The target is ribosomal RNA small subunit methyltransferase A from Planctomycetota, or possibly one domain of it: MLNKRFGQNFLIDQNILVSIPEIAGLNENDVVLEIGTGTGGLTRLLAEKARHVFTVEIDKKLFEVSSDILKLYKNITLINTDILKTKHELNRDVLSLIQNWLREYNQTKIKVVSNLPYNISTPVIINLLESDLSIDLMVLMLQKEITERMAATPGTREYGILSLIIQLFSEVKVVKTLPPQVFWPKPEVYSAIVKVVIHKEKYAGKITDYSFFKNIMYAIFTSRRKTLLNSLEQLKLPEISREQIKELIQNMQLDERVRGEVLNLDQLITLSEAMYKLAKEIS

The starting design is a 94-residue minibinder: MSRRELLVEFARRIIEVVEEMLREGEVDPEDAEMVLDLIRQMRRSRDPGVMLPVLIYLLRSIGWEVEVYVLDDVYAVYVSSRGVVRRLRYRYRG

Here is the predicted structure of the unmutated complex.
């Protein structure tokens, strides 16, 4: 019954907390964004290592508690707002505040270090990766299941849209599994610390239209039981016939009954670009 | 002495006050059990200062008034429940 009153589990283990700034390699030249200030336990330790910490908390009661404790630190900007404007968009006021600060203080890169609220972790991560913030590293505490989806390989049950989008922009490394005991109240599930190393340039120029690419990925992974051919046909792209899709799959030397879930990121990019060229050249 | 070490001492003194107030006051048994559970975790910790904000949040959530004041080198905490008030002052310069 201890967990009924709270929508959050607070990280209270000192050994874990002190290790997080070290995992992120924080020093006095780093600027950190923390999402989910909570009671400020991690925030305090980030501020002791970093040049500056931006920390965002949606819950007014938690914001008030953390404000009381964190006011001793001169290098914290604490913001009481929702980091998400929508499921698909970060709060522009928060982004502008951070970007203006970075510009004013001649800083270009930011690290994200957070015990992410589990209910918003996926949309927050995706929106951060797709945003204009120049992030070089993320160190995140997440549900173990989410970290498995982020790091999943082709053909596994965990492999899907989250896997592809995360891996398009980053390399994901699970650093440590966290048992429930490191939180209060104690959650029912395991968590993990993940290190997300940003590499947006690796695939730069390889995807002509990112929106089109995402549409292909959604078609494939929404209906995982369907063959790649049937999944792509469901898009009903008026310029592309079933026979053209079939030929494209054959040209990739894939079995005609292949499911899209077994294709790696390079193959999915090749497929999407070929589909894109067909859609644009057949007019 | 670091601010972290001073917060540790402050947290331990707050624990004692809260325990006294639980014994003296009328507190819902479920609320009291939550507070005591957190306090047990804090007493086992080498740095209960990490859990102090969680305790403040918990106490406020069960209807206690908890105020934290920081002025120069003095911490002051007021804890009130149903007319019982305690005031703690702690100088962190040492």
């Amino acid at each position: 019954m201890l967990n009924k009153r709270f929508g959050q589990n607070f990280l209270i283990d000192q050994n874990i907390l002190v290790s997080i700034p070290e995992i992120a390699g924080l020093n006095e030249n780093d600027v950190v964004l923390e999402i989910g200030t909570g009671t400020g336990g991690l925030t305090r330790l980030l501020a002791e290592k970093a040049r500056h910490v931006f920390t965002v908390e949606i819950d007014k009661k938690l914001f008030e508690v953390s404000s009381d404790i964190l006011k001793l630190y001169k290098n914290i900007t604490l913001i009481n707002t929702d980091i998400l404007k929508t499921k698909h968009e970060l709060n522009r006021d928060v982004l502008s505040l951070i970007q203006n600060w970075l510009r004013e203080y001649n800083q270009t890169k930011i690290k994200v270090v957070s015990n992410l609220p589990y209910n918003i972790s996926t949309p927050v991560i995706i929106n951060l990766l797709e945003s204009d913030l120049s992030i070089d590293l993320m160190v995140l505490m997440l549900q173990k299941e989410i970290t498995e989806r982020m790091a999943a390989t082709p053909g596994t049950r965990e492999y899907g849209i989250l896997s592809l989008i995360i891996q398009l922009f980053s390399e994901v490394k699970v650093v440590k599994t966290l048992p429930p005991q490191v939180f209060w109240p104690k959650p029912e599930v395991y968590s993990a610390i993940v290190k997300v190393v940003i590499h947006k340039e690796k695939y730069a120029g390889k995807i002509t239209d990112y929106s089109f690419f995402k549409n292909i990925m959604y078609a494939i992974f929404t209906s995982r039981r369907k063959t790649l051919l049937n999944s792509l046909e469901q898009l009903k792209l008026p310029e592309i016939s079933r026979e053209q899709i079939k030929e494209l799959i054959q040209n990739m030397q894939l079995d005609e009954r292949v499911r899209g879930e077994v294709l790696n990121l390079d193959q999915l990019i090749t497929l999407s670009e070929a589909m894109y060229k067909l859609a644009k050249e057949i007019s | 002495m670091s601010r972290r070490e001073l917060l540790v001492e402050f947290a331990r003194r707050i624990i004692e006050v809260v325990e006294e107030m639980l014994r003296e006051g009328e507190v819902d048994p479920e609320d009291a059990e939550m507070v005591l559970d957190l306090i047990r975790q804090m007493r086992r910790s080498r740095d209960p200062g990490v859990m102090l904000p969680v305790l403040i949040y918990l106490l406020r959530s069960i209807g206690w008034e908890v105020e934290v004041y920081v002025l120069d080198d003095v911490y002051a905490v007021y804890v009130s429940s149903r007319g019982v008030v305690r005031r703690l002052r702690y100088r962190y310069r040492g």

The site combines the target's N-terminal stretch, including Leu2, Arg5, Phe6, Phe10 and Ile12, with loop residues Thr39 and Trp184 and a helical face running from Lys61 to Ile69. The binder meets it mostly with its second and third helices. Every structure and binding change here is a computational prediction, not an experimental observation.

Each mutant is made from, and compared with, the reference: the best design so far, initially the starting one. Substitutions always refer to the binder.

## Mutant 1: L58K

Q: What does L58K, in the third helix, do?

A: Predicted binding is sharply reduced. Leu58 rests against the target's Phe6 and Trp184, and with lysine there the calculation finds no reliable placement for the binder. A charged group probably fits poorly between these aromatic rings, where it would have to give up contact with water.

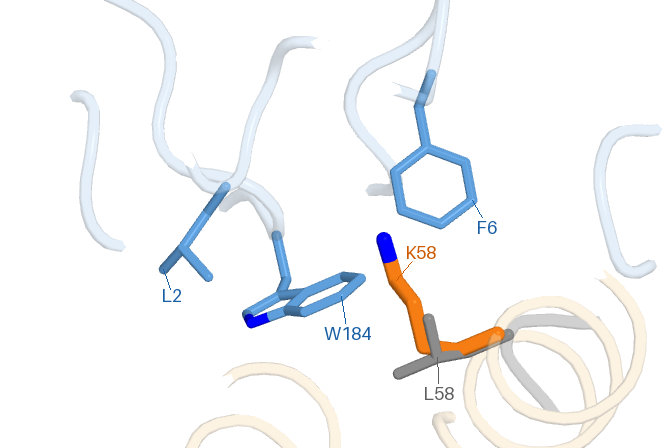
L58K near target Leu2, Phe6 and Trp184, with the mutant laid onto the reference pose, the old side chain gray, the new one orange and target residues blue. Here and below, any dashes link polar atoms that lie close in one sampled model; the text counts only contacts that most of the models share.

## Mutant 2: I56F+L58W

Q: How does the third helix respond to I56F+L58W?

A: The pair is disfavored by the calculation. Phe56 loses the hold Ile56 has on target Val65, while Trp58 keeps target Phe6 but misses Trp184. The binder's Met34 also leaves Arg5. The larger rings may fit less neatly than the branched side chains, though neither is tested alone.

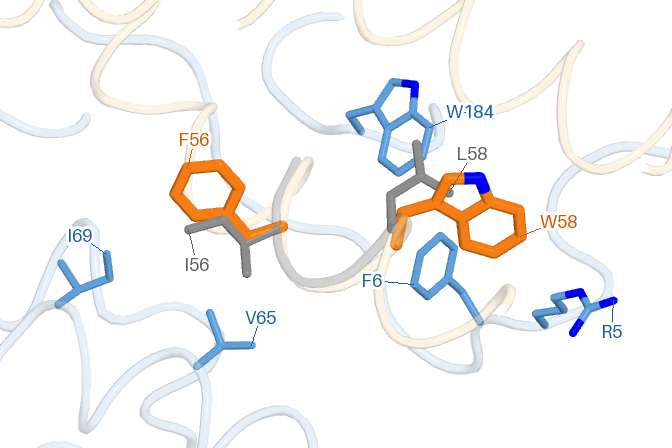
I56F+L58W with target Arg5, Phe6, Val65, Ile69 and Trp184.

## Mutant 3: V50P

Q: What happens with V50P, near the start of the third helix?

A: Predicted binding is improved. Val50 touches only target Leu17, whereas Pro50 also reaches Ile12 and Gln14, although the binder's Val54 slips off Thr39. Proline is often comfortable in a helix's first turn, and its compact ring seems to suit this largely nonpolar patch. V50P joins the reference.

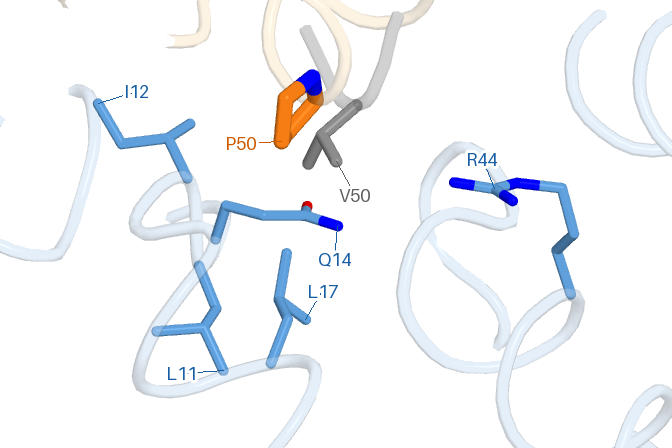
V50P with target Leu11, Ile12, Gln14, Leu17 and Arg44.

## Mutant 4: M34Y

Q: Does M34Y, in the second helix, make a difference?

A: Predicted binding is essentially unchanged. Met34 lies against target Leu2, Arg5 and Phe6; tyrosine keeps Leu2 and exchanges the others for Asn3, Trp184 and Pro185. The binder's Asp31 trades its salt bridge to Arg5 for a hydrogen bond to the Leu2 backbone. Gains and losses appear to cancel, and Met34 stays.

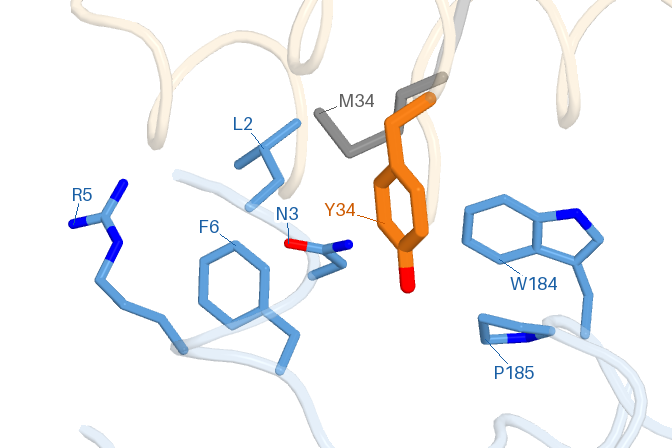
M34Y with target Leu2, Asn3, Arg5, Phe6, Trp184 and Pro185.

## Mutant 5: V54S+R60H

Q: What follows from V54S+R60H, both in the third helix?

A: The calculation strongly disfavors this mutant and cannot settle on a bound arrangement. In the reference, Val54 nestles against target Phe10 and Trp184, while Arg60 touches Val65 and forms a salt bridge with Asp68. Serine offers little nonpolar surface, and histidine is shorter than arginine and mostly uncharged. Either change could be responsible.

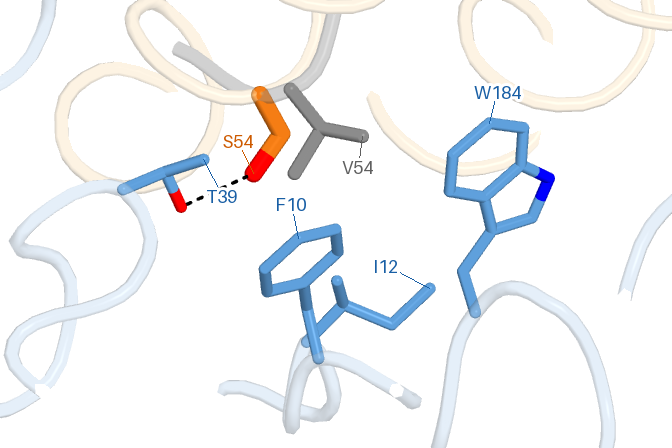
V54S with target Phe10, Ile12, Thr39 and Trp184.

## Mutant 6: L38F+D47H

Q: How does L38F+D47H, in the second helix and the following loop, fare?

A: This pair is favored by the calculation. The partners stay the same: position 38 meets target Trp184 and position 47 meets Gln14. Elsewhere, the binder's Val54 regains Thr39, while Pro53 loses it and Pro50 loses Ile12 and Leu17. These shifts do not clearly explain the gain or assign it to one substitution. Both are carried forward.

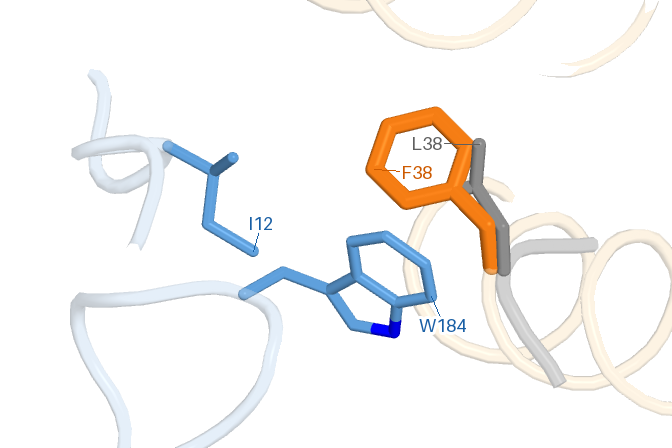
L38F with target Ile12 and Trp184.

## Mutant 7: Y75I

Q: What is the effect of Y75I, in the second strand?

A: Predicted binding stays about level. Neither tyrosine nor isoleucine makes lasting contact with the target, which probably explains the indifference. The reference keeps Tyr75.

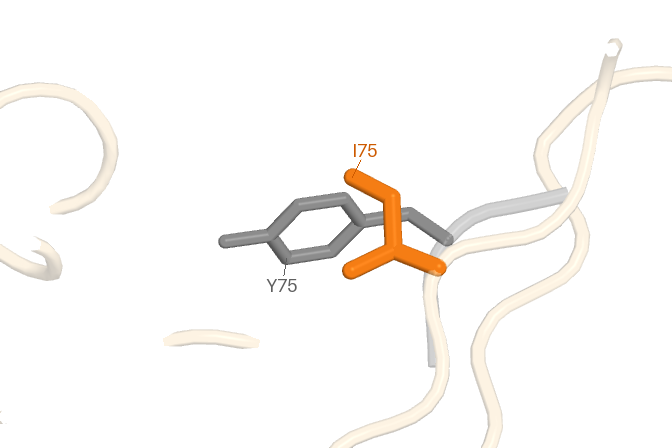
Y75I, with no target residue close enough to be drawn.

## Mutant 8: H47F+Y57F

Q: What comes of H47F+Y57F, in the loop and third helix?

A: The calculation shows no real preference, so neither is adopted. Phe47 meets target Gln14 just as histidine does. Phe57 retains the tyrosine's contacts with target Phe6, Phe10, Lys61, Leu62 and Val65, and adds Thr39. The ring at position 57 thus seems able to do its job without the hydroxyl.

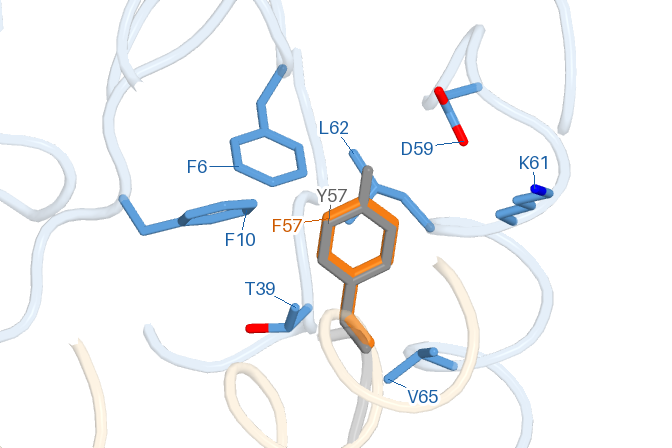
Y57F with target Phe6, Phe10, Thr39, Asp59, Lys61, Leu62 and Val65.

## Mutant 9: D37L

Q: Does D37L, in the second helix, matter?

A: It leaves predicted binding about where it was. Asp37 touches target Leu2 and hydrogen-bonds to Trp184, and leucine does neither, while the binder's Pro50 recovers Ile12 and Leu17. The hydrogen bond is apparently dispensable, or its loss is offset. Asp37 remains.

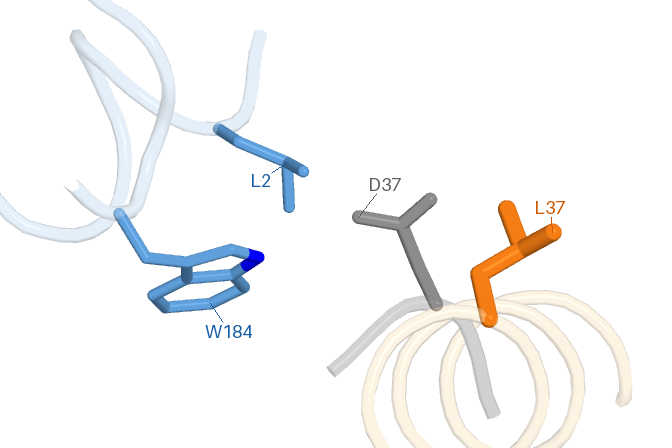
D37L with target Leu2 and Trp184.

## Mutant 10: F38M

Q: And F38M, next door?

A: Predicted binding again hardly moves. Methionine leans on target Trp184 as phenylalanine does, with some reshuffling of contacts along the binder's third helix. A flexible nonpolar side chain seems to serve as well as a ring here. The reference retains Phe38.

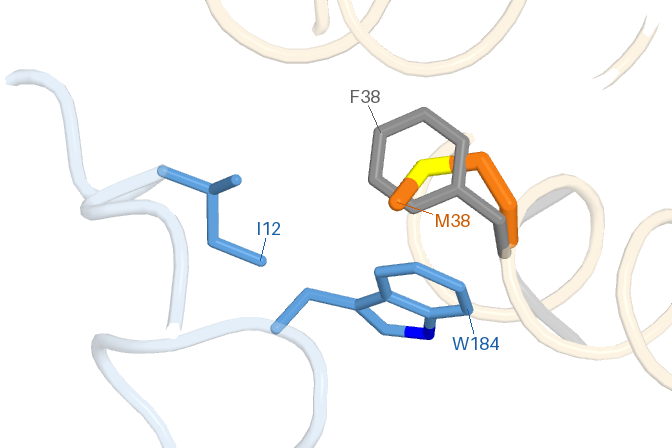
F38M with target Ile12 and Trp184.

## Mutant 11: V54Y+L58Y

Q: What does V54Y+L58Y do to neighboring turns of the third helix?

A: Predicted binding falls steeply, and no dependable pose emerges. In the reference, Val54 touches target Phe10 and Thr39, and Leu58 touches Phe6 and Trp184. The tyrosines may be too bulky for this aromatic-lined space, but their separate effects are unknown.

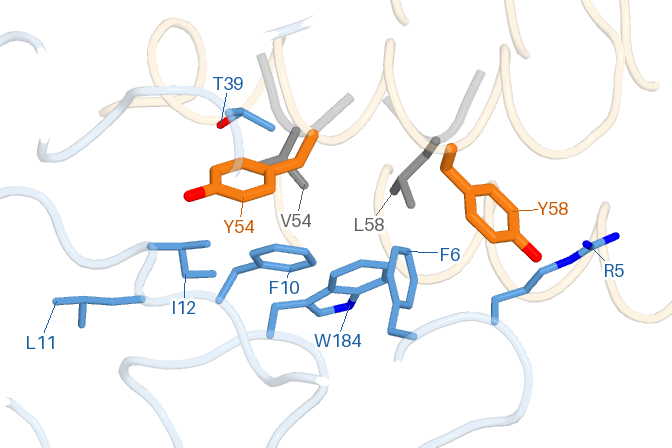
V54Y+L58Y with target Arg5, Phe6, Phe10, Leu11, Ile12, Thr39 and Trp184.

## Mutant 12: D37L+L58R

Q: How is D37L+L58R, spanning both helices, received?

A: It is heavily disfavored by the calculation, which leaves the binder's position uncertain. Since D37L alone is neutral on this same reference, L58R is the likely cause. Like lysine, arginine brings a charge to the spot where leucine meets target Phe6 and Trp184.

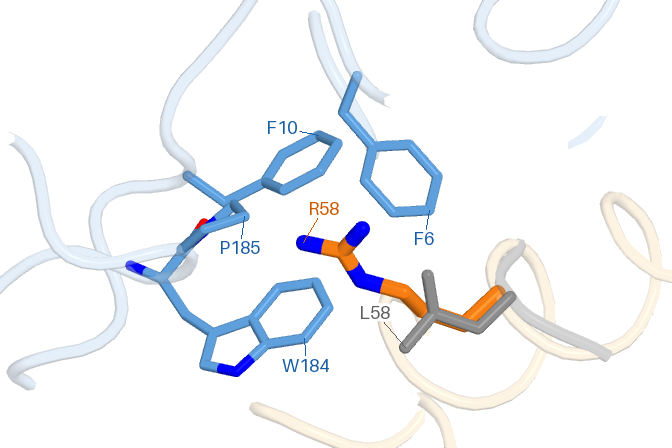
L58R near target Phe6, Phe10, Trp184 and Pro185, with the mutant laid onto the reference pose.

## Mutant 13: Y69P+V79R

Q: What about Y69P+V79R, in a loop and the second strand?

A: Predicted binding is greatly improved. Tyr69 has no stable partner, but the Pro69 backbone hydrogen-bonds to target Lys71, perhaps because proline restrains the loop. Position 79 makes no lasting target contact before or after.

Farther away, the binder's Asp28 and Asp31 now touch target Met1, and Asp31 hydrogen-bonds to the Leu2 backbone, while contacts with Arg5 are lost. Neither substitution is isolated, so the credit belongs to the pair, and both enter the reference.

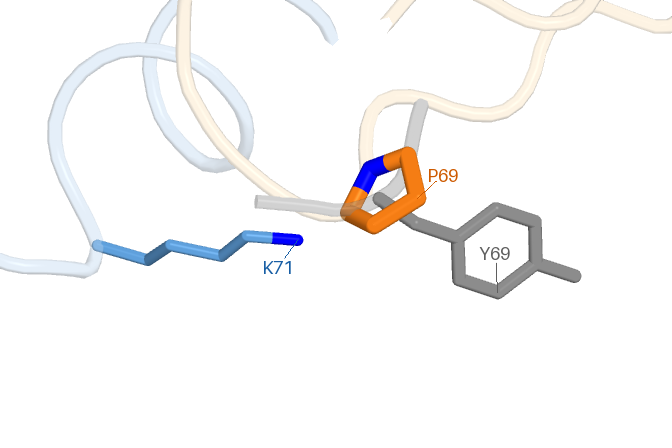
Y69P with target Lys71.

## Mutant 14: Y57Q+L58A

Q: What results from Y57Q+L58A, adjacent in the third helix?

A: There is a large reduction in predicted binding. Gln57 keeps target Phe6, Leu62 and Val65 but loses Phe10, Thr39 and Lys61. Ala58 touches Phe6 in place of Trp184, and the binder's Asp31 lets go of Met1 and Leu2. Together, the smaller side chains probably leave the center of the interface underfilled. The reference stands.

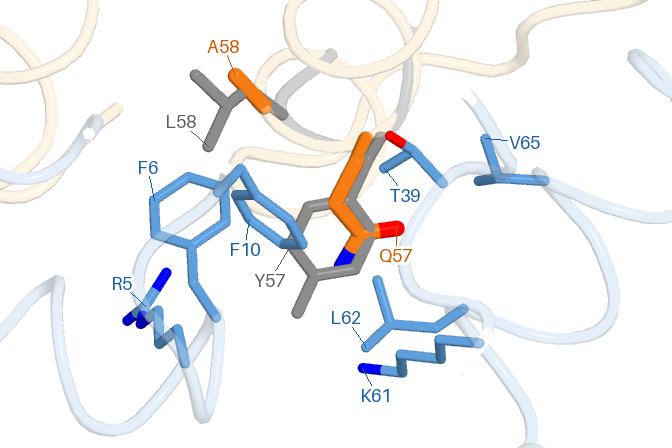
Y57Q+L58A with target Arg5, Phe6, Phe10, Thr39, Lys61, Leu62 and Val65.

## Mutant 15: E30D+Y57I

Q: How does E30D+Y57I, in the second and third helices, compare?

A: The calculation disfavors it by a wide margin. The shorter Asp30 loses Glu30's contact with target Met1, and the binder's Asp28 and Asp31 also release the target's N-terminus. Ile57 holds Thr39, Leu62 and Val65 but misses Phe6, Phe10 and Lys61. Isoleucine may lack the ring's reach, though E30D could contribute too.

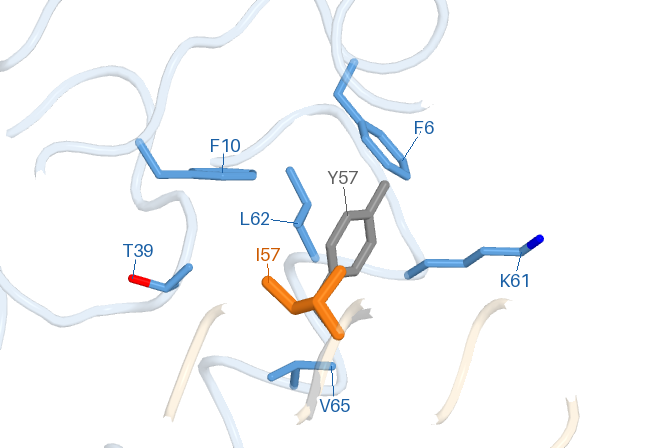
Y57I with target Phe6, Phe10, Thr39, Lys61, Leu62 and Val65.

## What this target wants

The best design overall is mutant 13, carrying L38F+V50P+D47H+Y69P+V79R. Its predicted binding is far better than the starting design's, and its interface is modelled with confidence: MSRRELLVEFARRIIEVVEEMLREGEVDPEDAEMVLDFIRQMRRSRHPGPMLPVLIYLLRSIGWEVEVPVLDDVYAVYRSSRGVVRRLRYRYRG

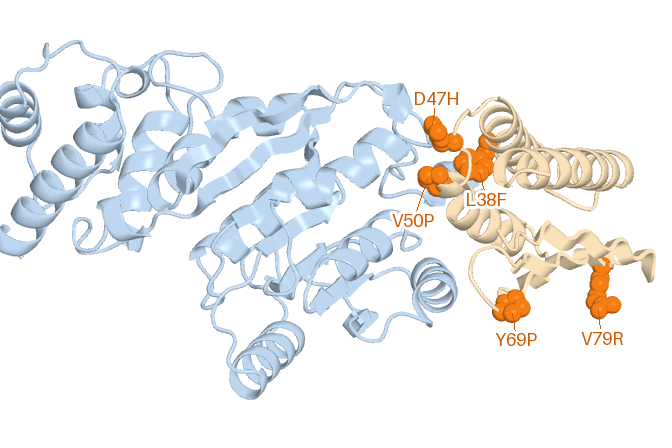
The whole final complex, with the target pale blue, the binder pale orange and side chains that differ from the start shown as orange spheres.

The predictions favor a well-fitted nonpolar core on the binder's third helix. Position 57 suits an aromatic ring, tyrosine or phenylalanine, spanning target Phe6, Phe10, Leu62 and Val65. Leucine at 58 and valine at 54 suit the space beside Trp184 and Phe10. Ile56 against Val65 and Arg60 paired with Asp68 are worth keeping, though both are altered only alongside other residues.

Around that core, the calculation favors proline at 50 and accepts phenylalanine or methionine at 38 and histidine or phenylalanine at 47. It strongly favors Pro69 with Arg79, a pair accompanied by new contacts to target Lys71 and Met1. Positions 34, 37 and 75 tolerate the substitutions tried.

The clearest thing to avoid is positive charge at 58. Mutants that enlarge or shrink 54 or 58, or remove the ring at 57, are also disfavored, with the caveat that each carries a second substitution.